Substitutions in a nanobody designed against a Sarcina DUF4176 protein

A phenylalanine, lying in a loop near two aspartates and a histidine, marked the site on the target, a DUF4176 domain-containing protein from an unclassified Sarcina. All structures and effects on binding described here were computed, and none was tested experimentally.

Target sequence: MNIEGLLPIGSVVRIEKAPQQQLQIVGQGQANPVTKRVTDYSAVLFPQGYFDGDHMVLLDNEDIVQIDAYGYMDDESLEYTQHIENILAMLRDGRMTLDDLGQ

Starting nanobody: QVQLVESGGGLVQAGDSLRLACAASGISIDIRIMGWFRQAPGKEREYIARITPATGRAYYADSVKGRYTISRDNAKNTAYLQMNSLKPEDTANYYCAAKRPPSRSDDPSTYAYWGQGTQVTVSS

In silico complex, binder last:
Amino acid sequence: MNIEGLLPIGSVVRIEKAPQQQLQIVGQGQANPVTKRVTDYSAVLFPQGYFDGDHMVLLDNEDIVQIDAYGYMDDESLEYTQHIENILAMLRDGRMTLDDLGQ
Amino acid sequence: QVQLVESGGGLVQAGDSLRLACAASGISIDIRIMGWFRQAPGKEREYIARITPATGRAYYADSVKGRYTISRDNAKNTAYLQMNSLKPEDTANYYCAAKRPPSRSDDPSTYAYWGQGTQVTVSS
Repeated sequence: MNIEGLLPIGSVVRIEKAPQQQLQIVGQGQANPVTKRVTDYSAVLFPQGYFDGDHMVLLDNEDIVQIDAYGYMDDESLEYTQHIENILAMLRDGRMTLDDLGQ
Repeated sequence: QVQLVESGGGLVQAGDSLRLACAASGISIDIRIMGWFRQAPGKEREYIARITPATGRAYYADSVKGRYTISRDNAKNTAYLQMNSLKPEDTANYYCAAKRPPSRSDDPSTYAYWGQGTQVTVSS
């Protein structure tokens, strides 16, 4: 699915590999500590919601095949989303490293 | 339509290694905790290991800690169990399973989908 930028936190989506399972986005711009890669989102199973970190999943825009709902958006959330989009672009272009962010 | 198919079992000698595979279809291991269990004749199904979807963090039962390694290959939709330093008491039917409801428990009732099992026999 061609998604430009990041979906709002709270959005409910379905991914190609598990199209019958709804996922709810709970974070934008997530580092995978095992692979050292960044992903667009952290999510939880919908409707079960957050339980603990062991039940969370990571996904990218490229994985999404359906958007069932968009999360709430206002000026503050759009500004935050733009900030994260800029960071992700720099990380993926090699203009920034995870060391630059996390100390 | 969910199917988990275990493979890699067989007859081996004490001290040998085996690698079990669990090929999943109709379900994605990218979004599920995957686990391995075993059952010896006349005994209850025993939790062995589990692996988490986001980070790949692994957990093990005390009886196999240090000898077994759980892993996953998301591109192949397959989970693995590497079993080293096998002992006769490891003889069992080994089952792959996928969690459905969130739970910290390793009880079999917290796993929704099960394979049919693969037999591992360890002779002395």

Residues are numbered sequentially along each chain, without an antibody numbering scheme. Each step was made on, and compared with, the current lead, meaning the best design up to that point.

Step 1 changed arginine 32 to tyrosine in CDR1, the first of the nanobody's three binding loops, and was predicted to diminish binding sharply. Arg32 had only grazed target Gln21, yet the variant could not be placed reliably on the target. So slight a contact did not explain the loss.

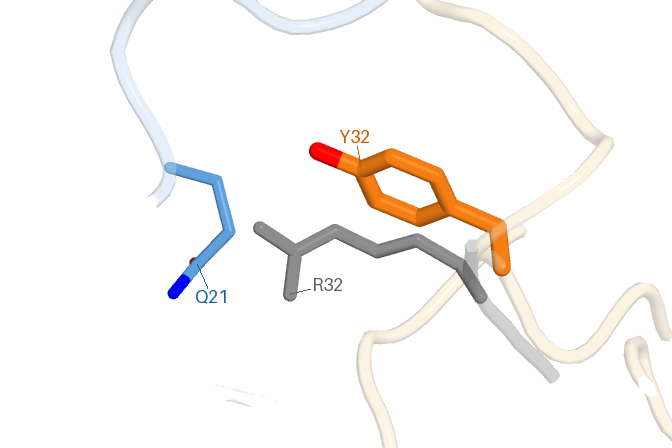
Arginine 32 to tyrosine beside target Gln21, with the old side chain gray, the new one orange and the target blue. Dashes in these pictures mark polar contacts in a single prediction; the description keeps to bonds found in a majority of the models.

In step 2, isoleucine 33 to proline in CDR1 was computed to be unfavorable. Ile33 had rested against target Asp54 and His55, whereas proline reached only His55. New contacts from binder Ala54 to target Met56 and Leu58 apparently did not compensate.

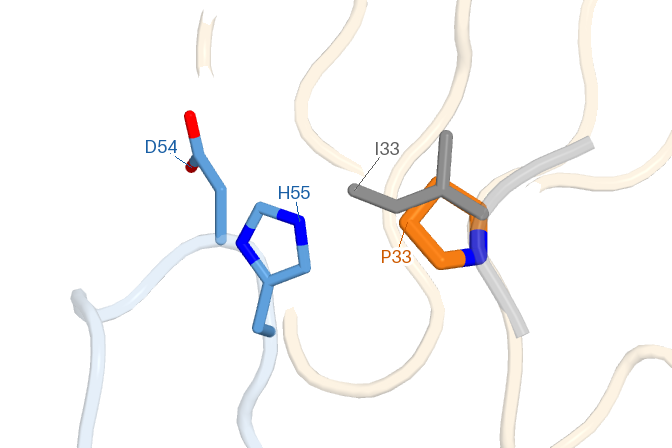
Isoleucine 33 to proline, with target Asp54 and His55.

Step 3 combined serine 28 to aspartate in CDR1 with arginine 104 to asparagine in CDR3, and the predicted effect was strongly negative. Ser28 had touched target Lys17, while Arg104 had lain against target Phe51 and formed a salt bridge with Asp52. No dependable complex emerged. Short, neutral asparagine cannot keep that bridge, although either substitution could have been responsible.

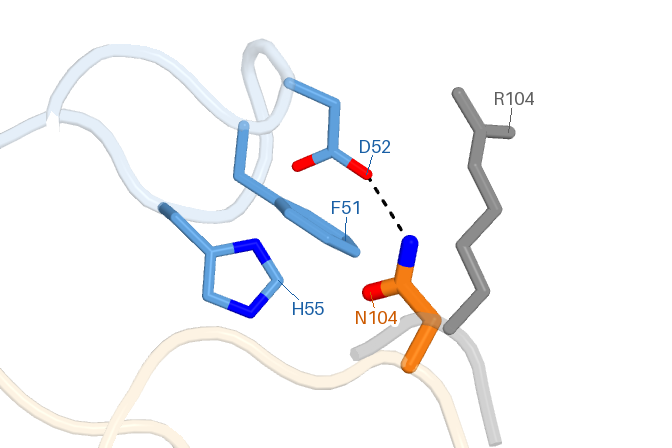
Arginine 104 to asparagine, with target Phe51, Asp52 and His55.

With proline 53 to lysine and alanine 54 to valine in CDR2, the step 4 variant was far less likely to bind, by the model. Both original residues had contacted target Val57, and Ala54 had shared a backbone hydrogen bond with target Met56. The variant found no clear placement, perhaps because removing proline's rigidity or adding a branched side chain disturbed this close approach.

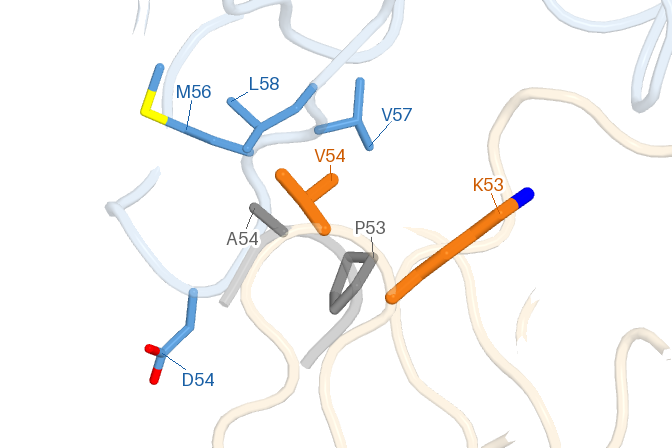
Proline 53 to lysine and alanine 54 to valine, overlaid on the earlier pose, with target Asp54, Met56, Val57 and Leu58.

Step 5 changed proline 53 to asparagine and arginine 104 to phenylalanine, and the modelled interaction became much weaker. The substitutions removed the ring that had met target Val57 and the charge that had paired with target Asp52. With no trustworthy structure for the variant, their contributions were unclear.

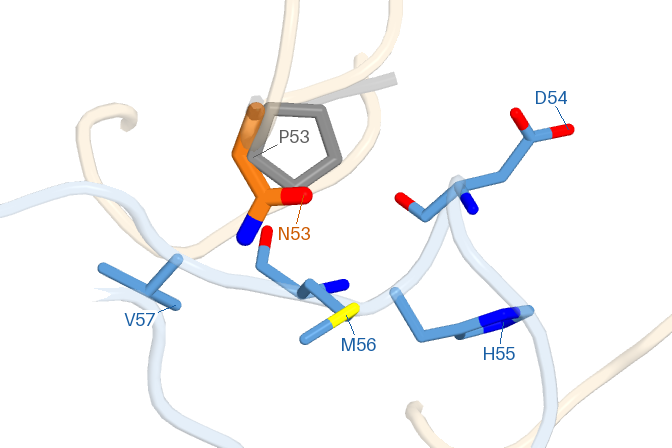
Proline 53 to asparagine, with target Asp54, His55, Met56 and Val57.

In step 6, isoleucine 31 to glutamate in CDR1 and serine 103 to glycine in CDR3 were computed to be highly unfavorable. Ile31 had nestled among target Ala18, Gln21, Leu45 and Val57, and the Ser103 backbone had hydrogen-bonded to target His55. The variant had no well-defined position. A charge in this largely nonpolar patch was a plausible cause, as was glycine's flexibility.

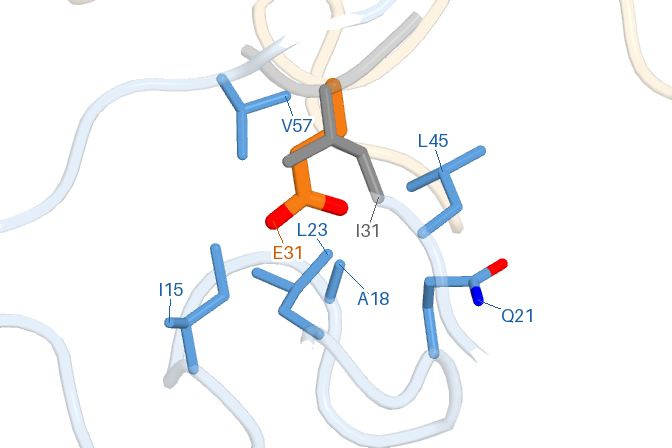
Isoleucine 31 to glutamate, overlaid on the earlier pose, with target Ala18, Gln21, Leu45 and Val57.

Step 7 paired isoleucine 31 to valine with arginine 100 to histidine in CDR3, and was predicted to boost binding. The smaller, still nonpolar Val31 kept target Ala18 and Val57 and met Leu23 instead of Gln21 and Leu45. Arg100 had made no consistent contact, while His100 brushed target Gln21, Leu45 and Gln48. Binder Ala54 also gained target Leu58, and binder Pro102 gained Leu45. The loops may have settled more closely onto the hydrophobic surface, though neither substitution could be credited alone. Both were carried forward.

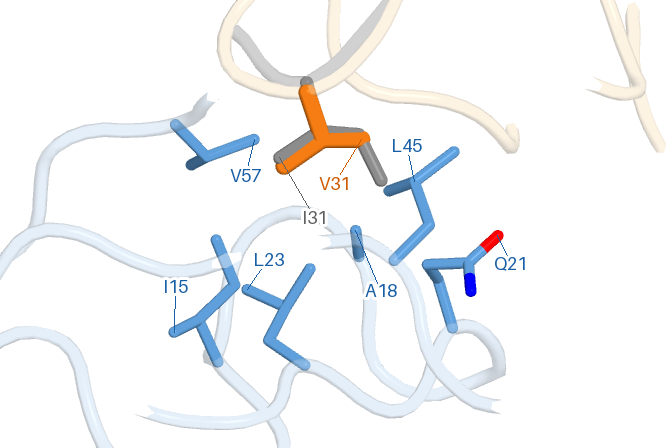
Isoleucine 31 to valine, with target Ala18, Leu23, Leu45 and Val57.

For step 8, arginine 32 to glutamine with isoleucine 33 to leucine, the predicted effect was strongly negative. In the current lead, Arg32 hydrogen-bonded to target Gln21 and Ile33 leaned on target His55. Glutamine can also form hydrogen bonds and leucine is also hydrophobic, but no reliable complex resulted, suggesting that shape mattered too.

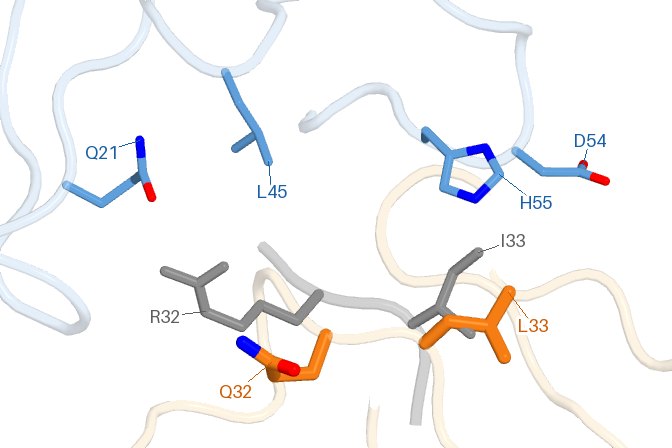
Arginine 32 to glutamine and isoleucine 33 to leucine, with target Gln21, Leu45, Asp54 and His55.

Step 9 introduced serine 28 to arginine and, in CDR2, tyrosine 59 to leucine, and the modelled interaction weakened greatly. Ser28 had adjoined target Lys17, and Tyr59 had hydrogen-bonded to target Asp54. The variant's placement was uncertain, but arginine might have repelled the lysine, and leucine has no hydroxyl to offer the aspartate.

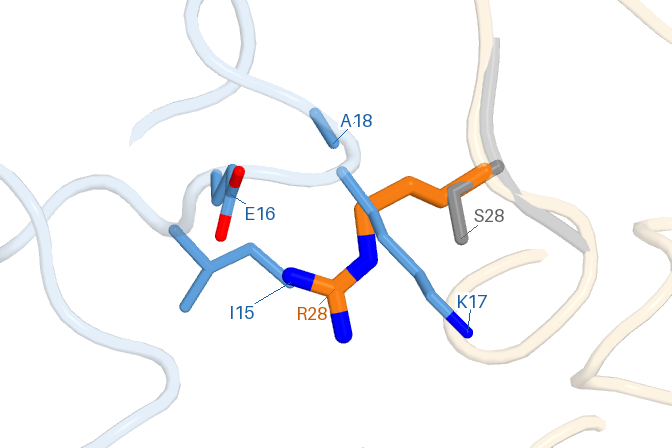
Serine 28 to arginine, overlaid on the earlier pose, with target Glu16, Lys17 and Ala18.

Aspartate 30 to tyrosine in CDR1 and lysine 99 to threonine in CDR3 made the step 10 variant much less likely to bind, by the model. Asp30 had formed a salt bridge with target Lys17, whereas Lys99 had scarcely reached target His55. No convincing arrangement was found. Losing the charge pair was a reasonable explanation, but it was not isolated.

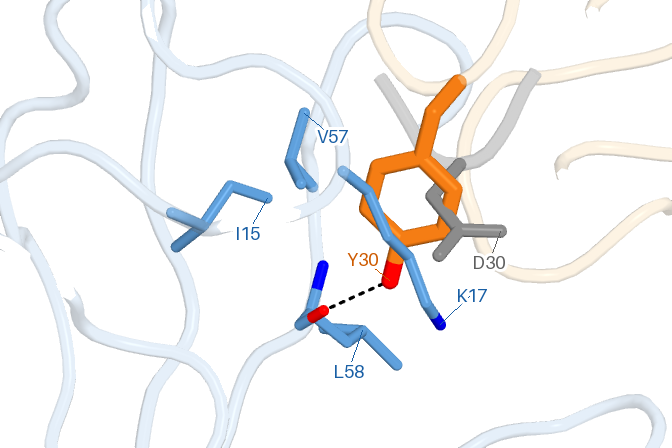
Aspartate 30 to tyrosine, with target Ile15, Lys17, Val57 and Leu58.

Step 11, threonine 52 to aspartate with proline 53 to isoleucine in CDR2, was predicted to diminish binding severely. Thr52 had sat against target Asp54, and Pro53 had lightly touched that residue and Met56. The variant could not be positioned with confidence. Repulsion between the aspartates, or a change in loop shape without proline, could have accounted for this.

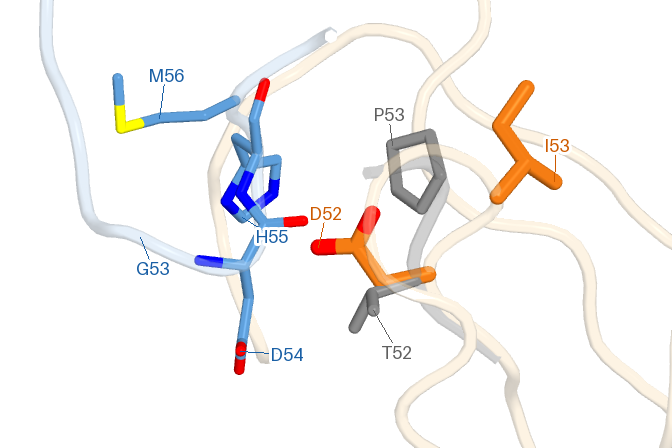
Threonine 52 to aspartate and proline 53 to isoleucine, overlaid on the earlier pose, with target Asp54, His55 and Met56.

Step 12 changed threonine 55 to phenylalanine in CDR2, and the modelled interaction became stronger. Threonine had reached only target Pro33, while the aromatic ring spread across target Gln30, Asn32, Pro33 and Leu58. Neighboring binder Ala54 also gained packing against target Met56. The larger side chain probably buried surface that threonine had left open, and Phe55 joined the current lead.

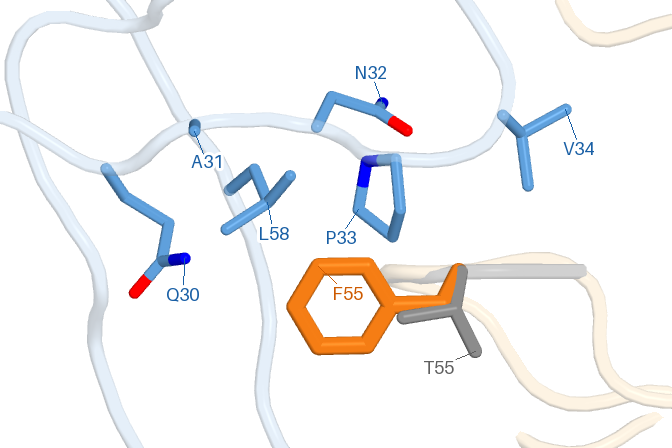
Threonine 55 to phenylalanine, with target Gln30, Asn32, Pro33 and Leu58.

In step 13, arginine 32 to tyrosine together with isoleucine 33 to proline was computed to be favorable, and both were kept. Tyr32 preserved the hydrogen bond to target Gln21 and added packing against it, while Pro33 maintained the contact with target His55. In CDR2, Arg50 gained a salt bridge with target Asp54, although binder Ser28 and Val31 drew away from target Ala18, and Val31 from Leu23. Each substitution had been predicted to diminish binding when made alone in the starting design. Their value therefore seemed to depend on each other, on the substitutions retained since, or on both.

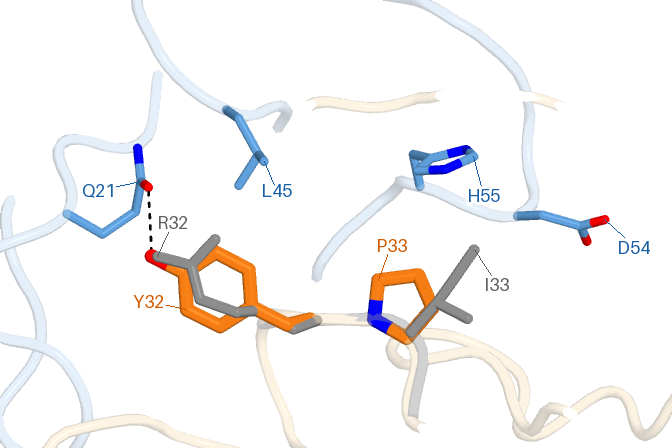
Arginine 32 to tyrosine and isoleucine 33 to proline, with target Gln21, Leu45, Asp54 and His55.

Step 14 changed arginine 50 to tyrosine and serine 103 to glycine, with a large negative predicted effect. Tyr50 only skimmed target Asp54 and His55, in place of the salt bridge to Asp54. Gly103 lost the backbone hydrogen bond to target His55, and binder Arg104 left target Phe51, possibly because CDR3 had loosened. Gains elsewhere, including a hydrogen bond from binder His100 to target Gln21, appeared insufficient.

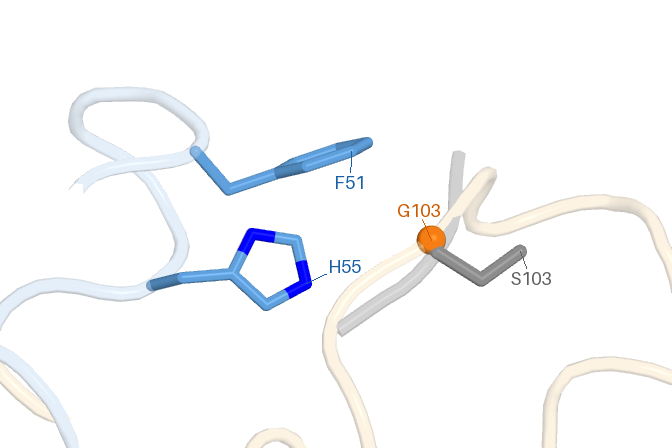
Serine 103 to glycine, with target Phe51 and His55.

Alanine 54 to tyrosine, in step 15, was predicted to diminish binding greatly. Tyr54 kept alanine's backbone hydrogen bond with target Met56 and its packing against Met56, Val57 and Leu58. It also reached target Ser42 and hydrogen-bonded to Gln30. These contacts did not explain the result, though fitting a large ring into a tight space may have caused strain.

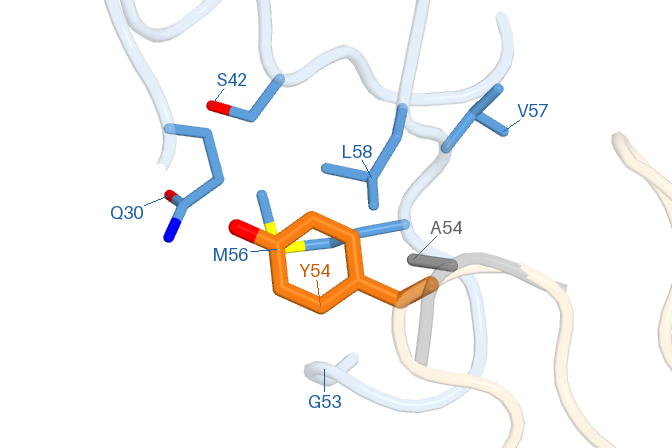
Alanine 54 to tyrosine, with target Gln30, Ser42, Met56, Val57 and Leu58.

Step 16 combined serine 28 to tyrosine with tyrosine 59 to threonine, and the modelled interaction was far weaker. Tyr28 touched target Lys17 as serine had, but Thr59, presumably too short, lost both the hydrogen bond and the packing with target Asp54. Binder Tyr32 also parted from target Gln21, and binder Ala54 from target Val57, suggesting a wider shift.

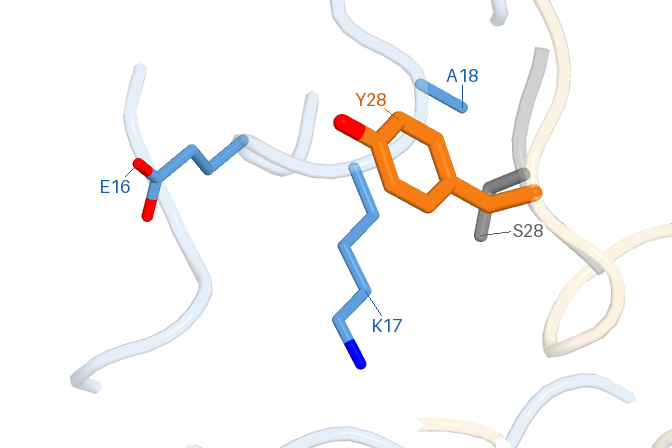
Serine 28 to tyrosine, with target Glu16, Lys17 and Ala18.

After threonine 52 to histidine and tyrosine 59 to phenylalanine in step 17, the nanobody was far less likely to bind, by the model. His52 kept threonine's contact with target Asp54, bonded to its backbone and reached His55. Phe59 stayed against Asp54 but lacked tyrosine's hydrogen bond. The binder also lost the Arg50 salt bridge and the contacts of Pro33 with target His55 and Ala54 with target Val57. Poorer pairing with the aspartate side chain may have outweighed the gains.

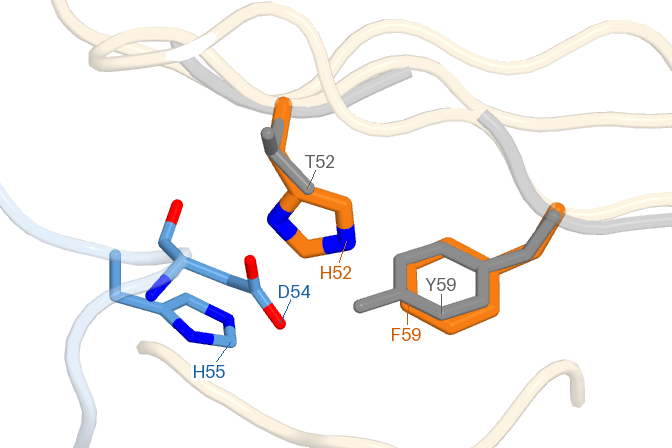
Threonine 52 to histidine and tyrosine 59 to phenylalanine, with target Asp54 and His55.

Step 18, isoleucine 27 to leucine in CDR1 with alanine 54 to valine, was computed to be highly unfavorable. Ile27 had made only glancing contact with target Lys17, whereas Ala54 had fitted against target Met56, Val57 and Leu58. No credible complex was obtained. Crowding at binder position 54 would agree with steps 4 and 15, although an effect of Leu27 could not be excluded.

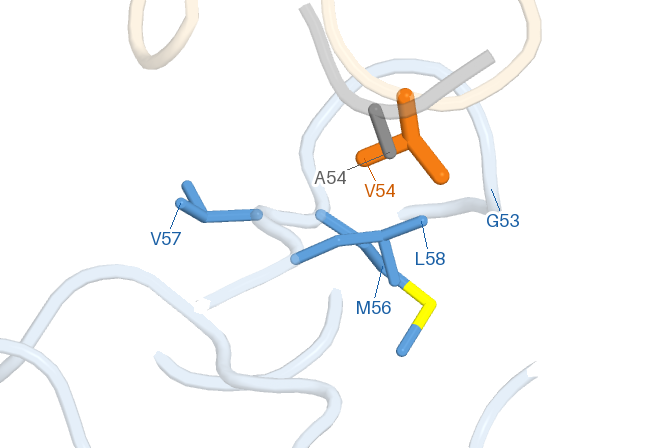
Alanine 54 to valine, with target Gly53, Met56, Val57 and Leu58.

The best design overall came from step 13, and differed from the start in carrying Val31, Tyr32, Pro33, Phe55 and His100. By the model it was far more likely to bind than the starting nanobody, and its interface was predicted with confidence.

Final nanobody: QVQLVESGGGLVQAGDSLRLACAASGISIDVYPMGWFRQAPGKEREYIARITPAFGRAYYADSVKGRYTISRDNAKNTAYLQMNSLKPEDTANYYCAAKHPPSRSDDPSTYAYWGQGTQVTVSS

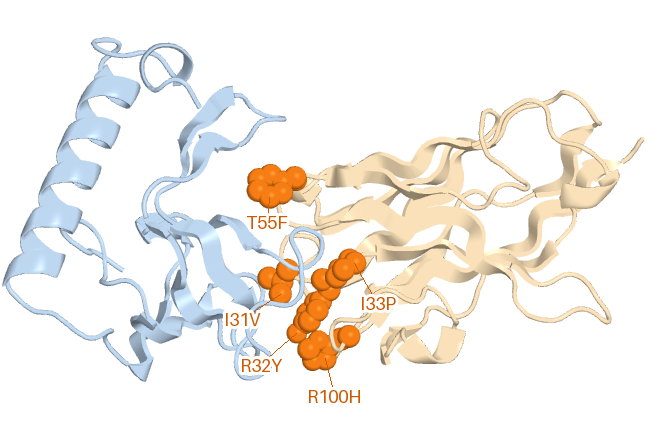
The final complex, with the target pale blue, the binder pale orange and the side chains that differ from the start as orange spheres.

The predictions favored a binder that met target Asp54 with positive charge and a hydrogen-bond donor, supplied in the final design by Arg50, Arg57 and Tyr59, with a small, neutral Thr52 alongside. They favored a small Ala54 where the binder backbone paired with target Met56, an aromatic Phe55 over target Pro33 and Leu58, and a compact, nonpolar Val31 against target Val57. Binder Tyr32 and Pro33 suited target Gln21 and His55, but were favored only as a pair in the later background. Binder Asp30 complemented target Lys17, while Pro102, Ser103 and Arg104 in CDR3 covered the target loop bearing Phe51 and His55.

The predictions argued most directly against bulk at binder position 54, even when it added contacts. They also disfavored variants that put an acid at binder position 31 or 52 or glycine at 103, or that replaced Ser28, Asp30, Arg50, Pro53, Tyr59 or Arg104. Those cautions all came from paired substitutions, so each was less certain on its own.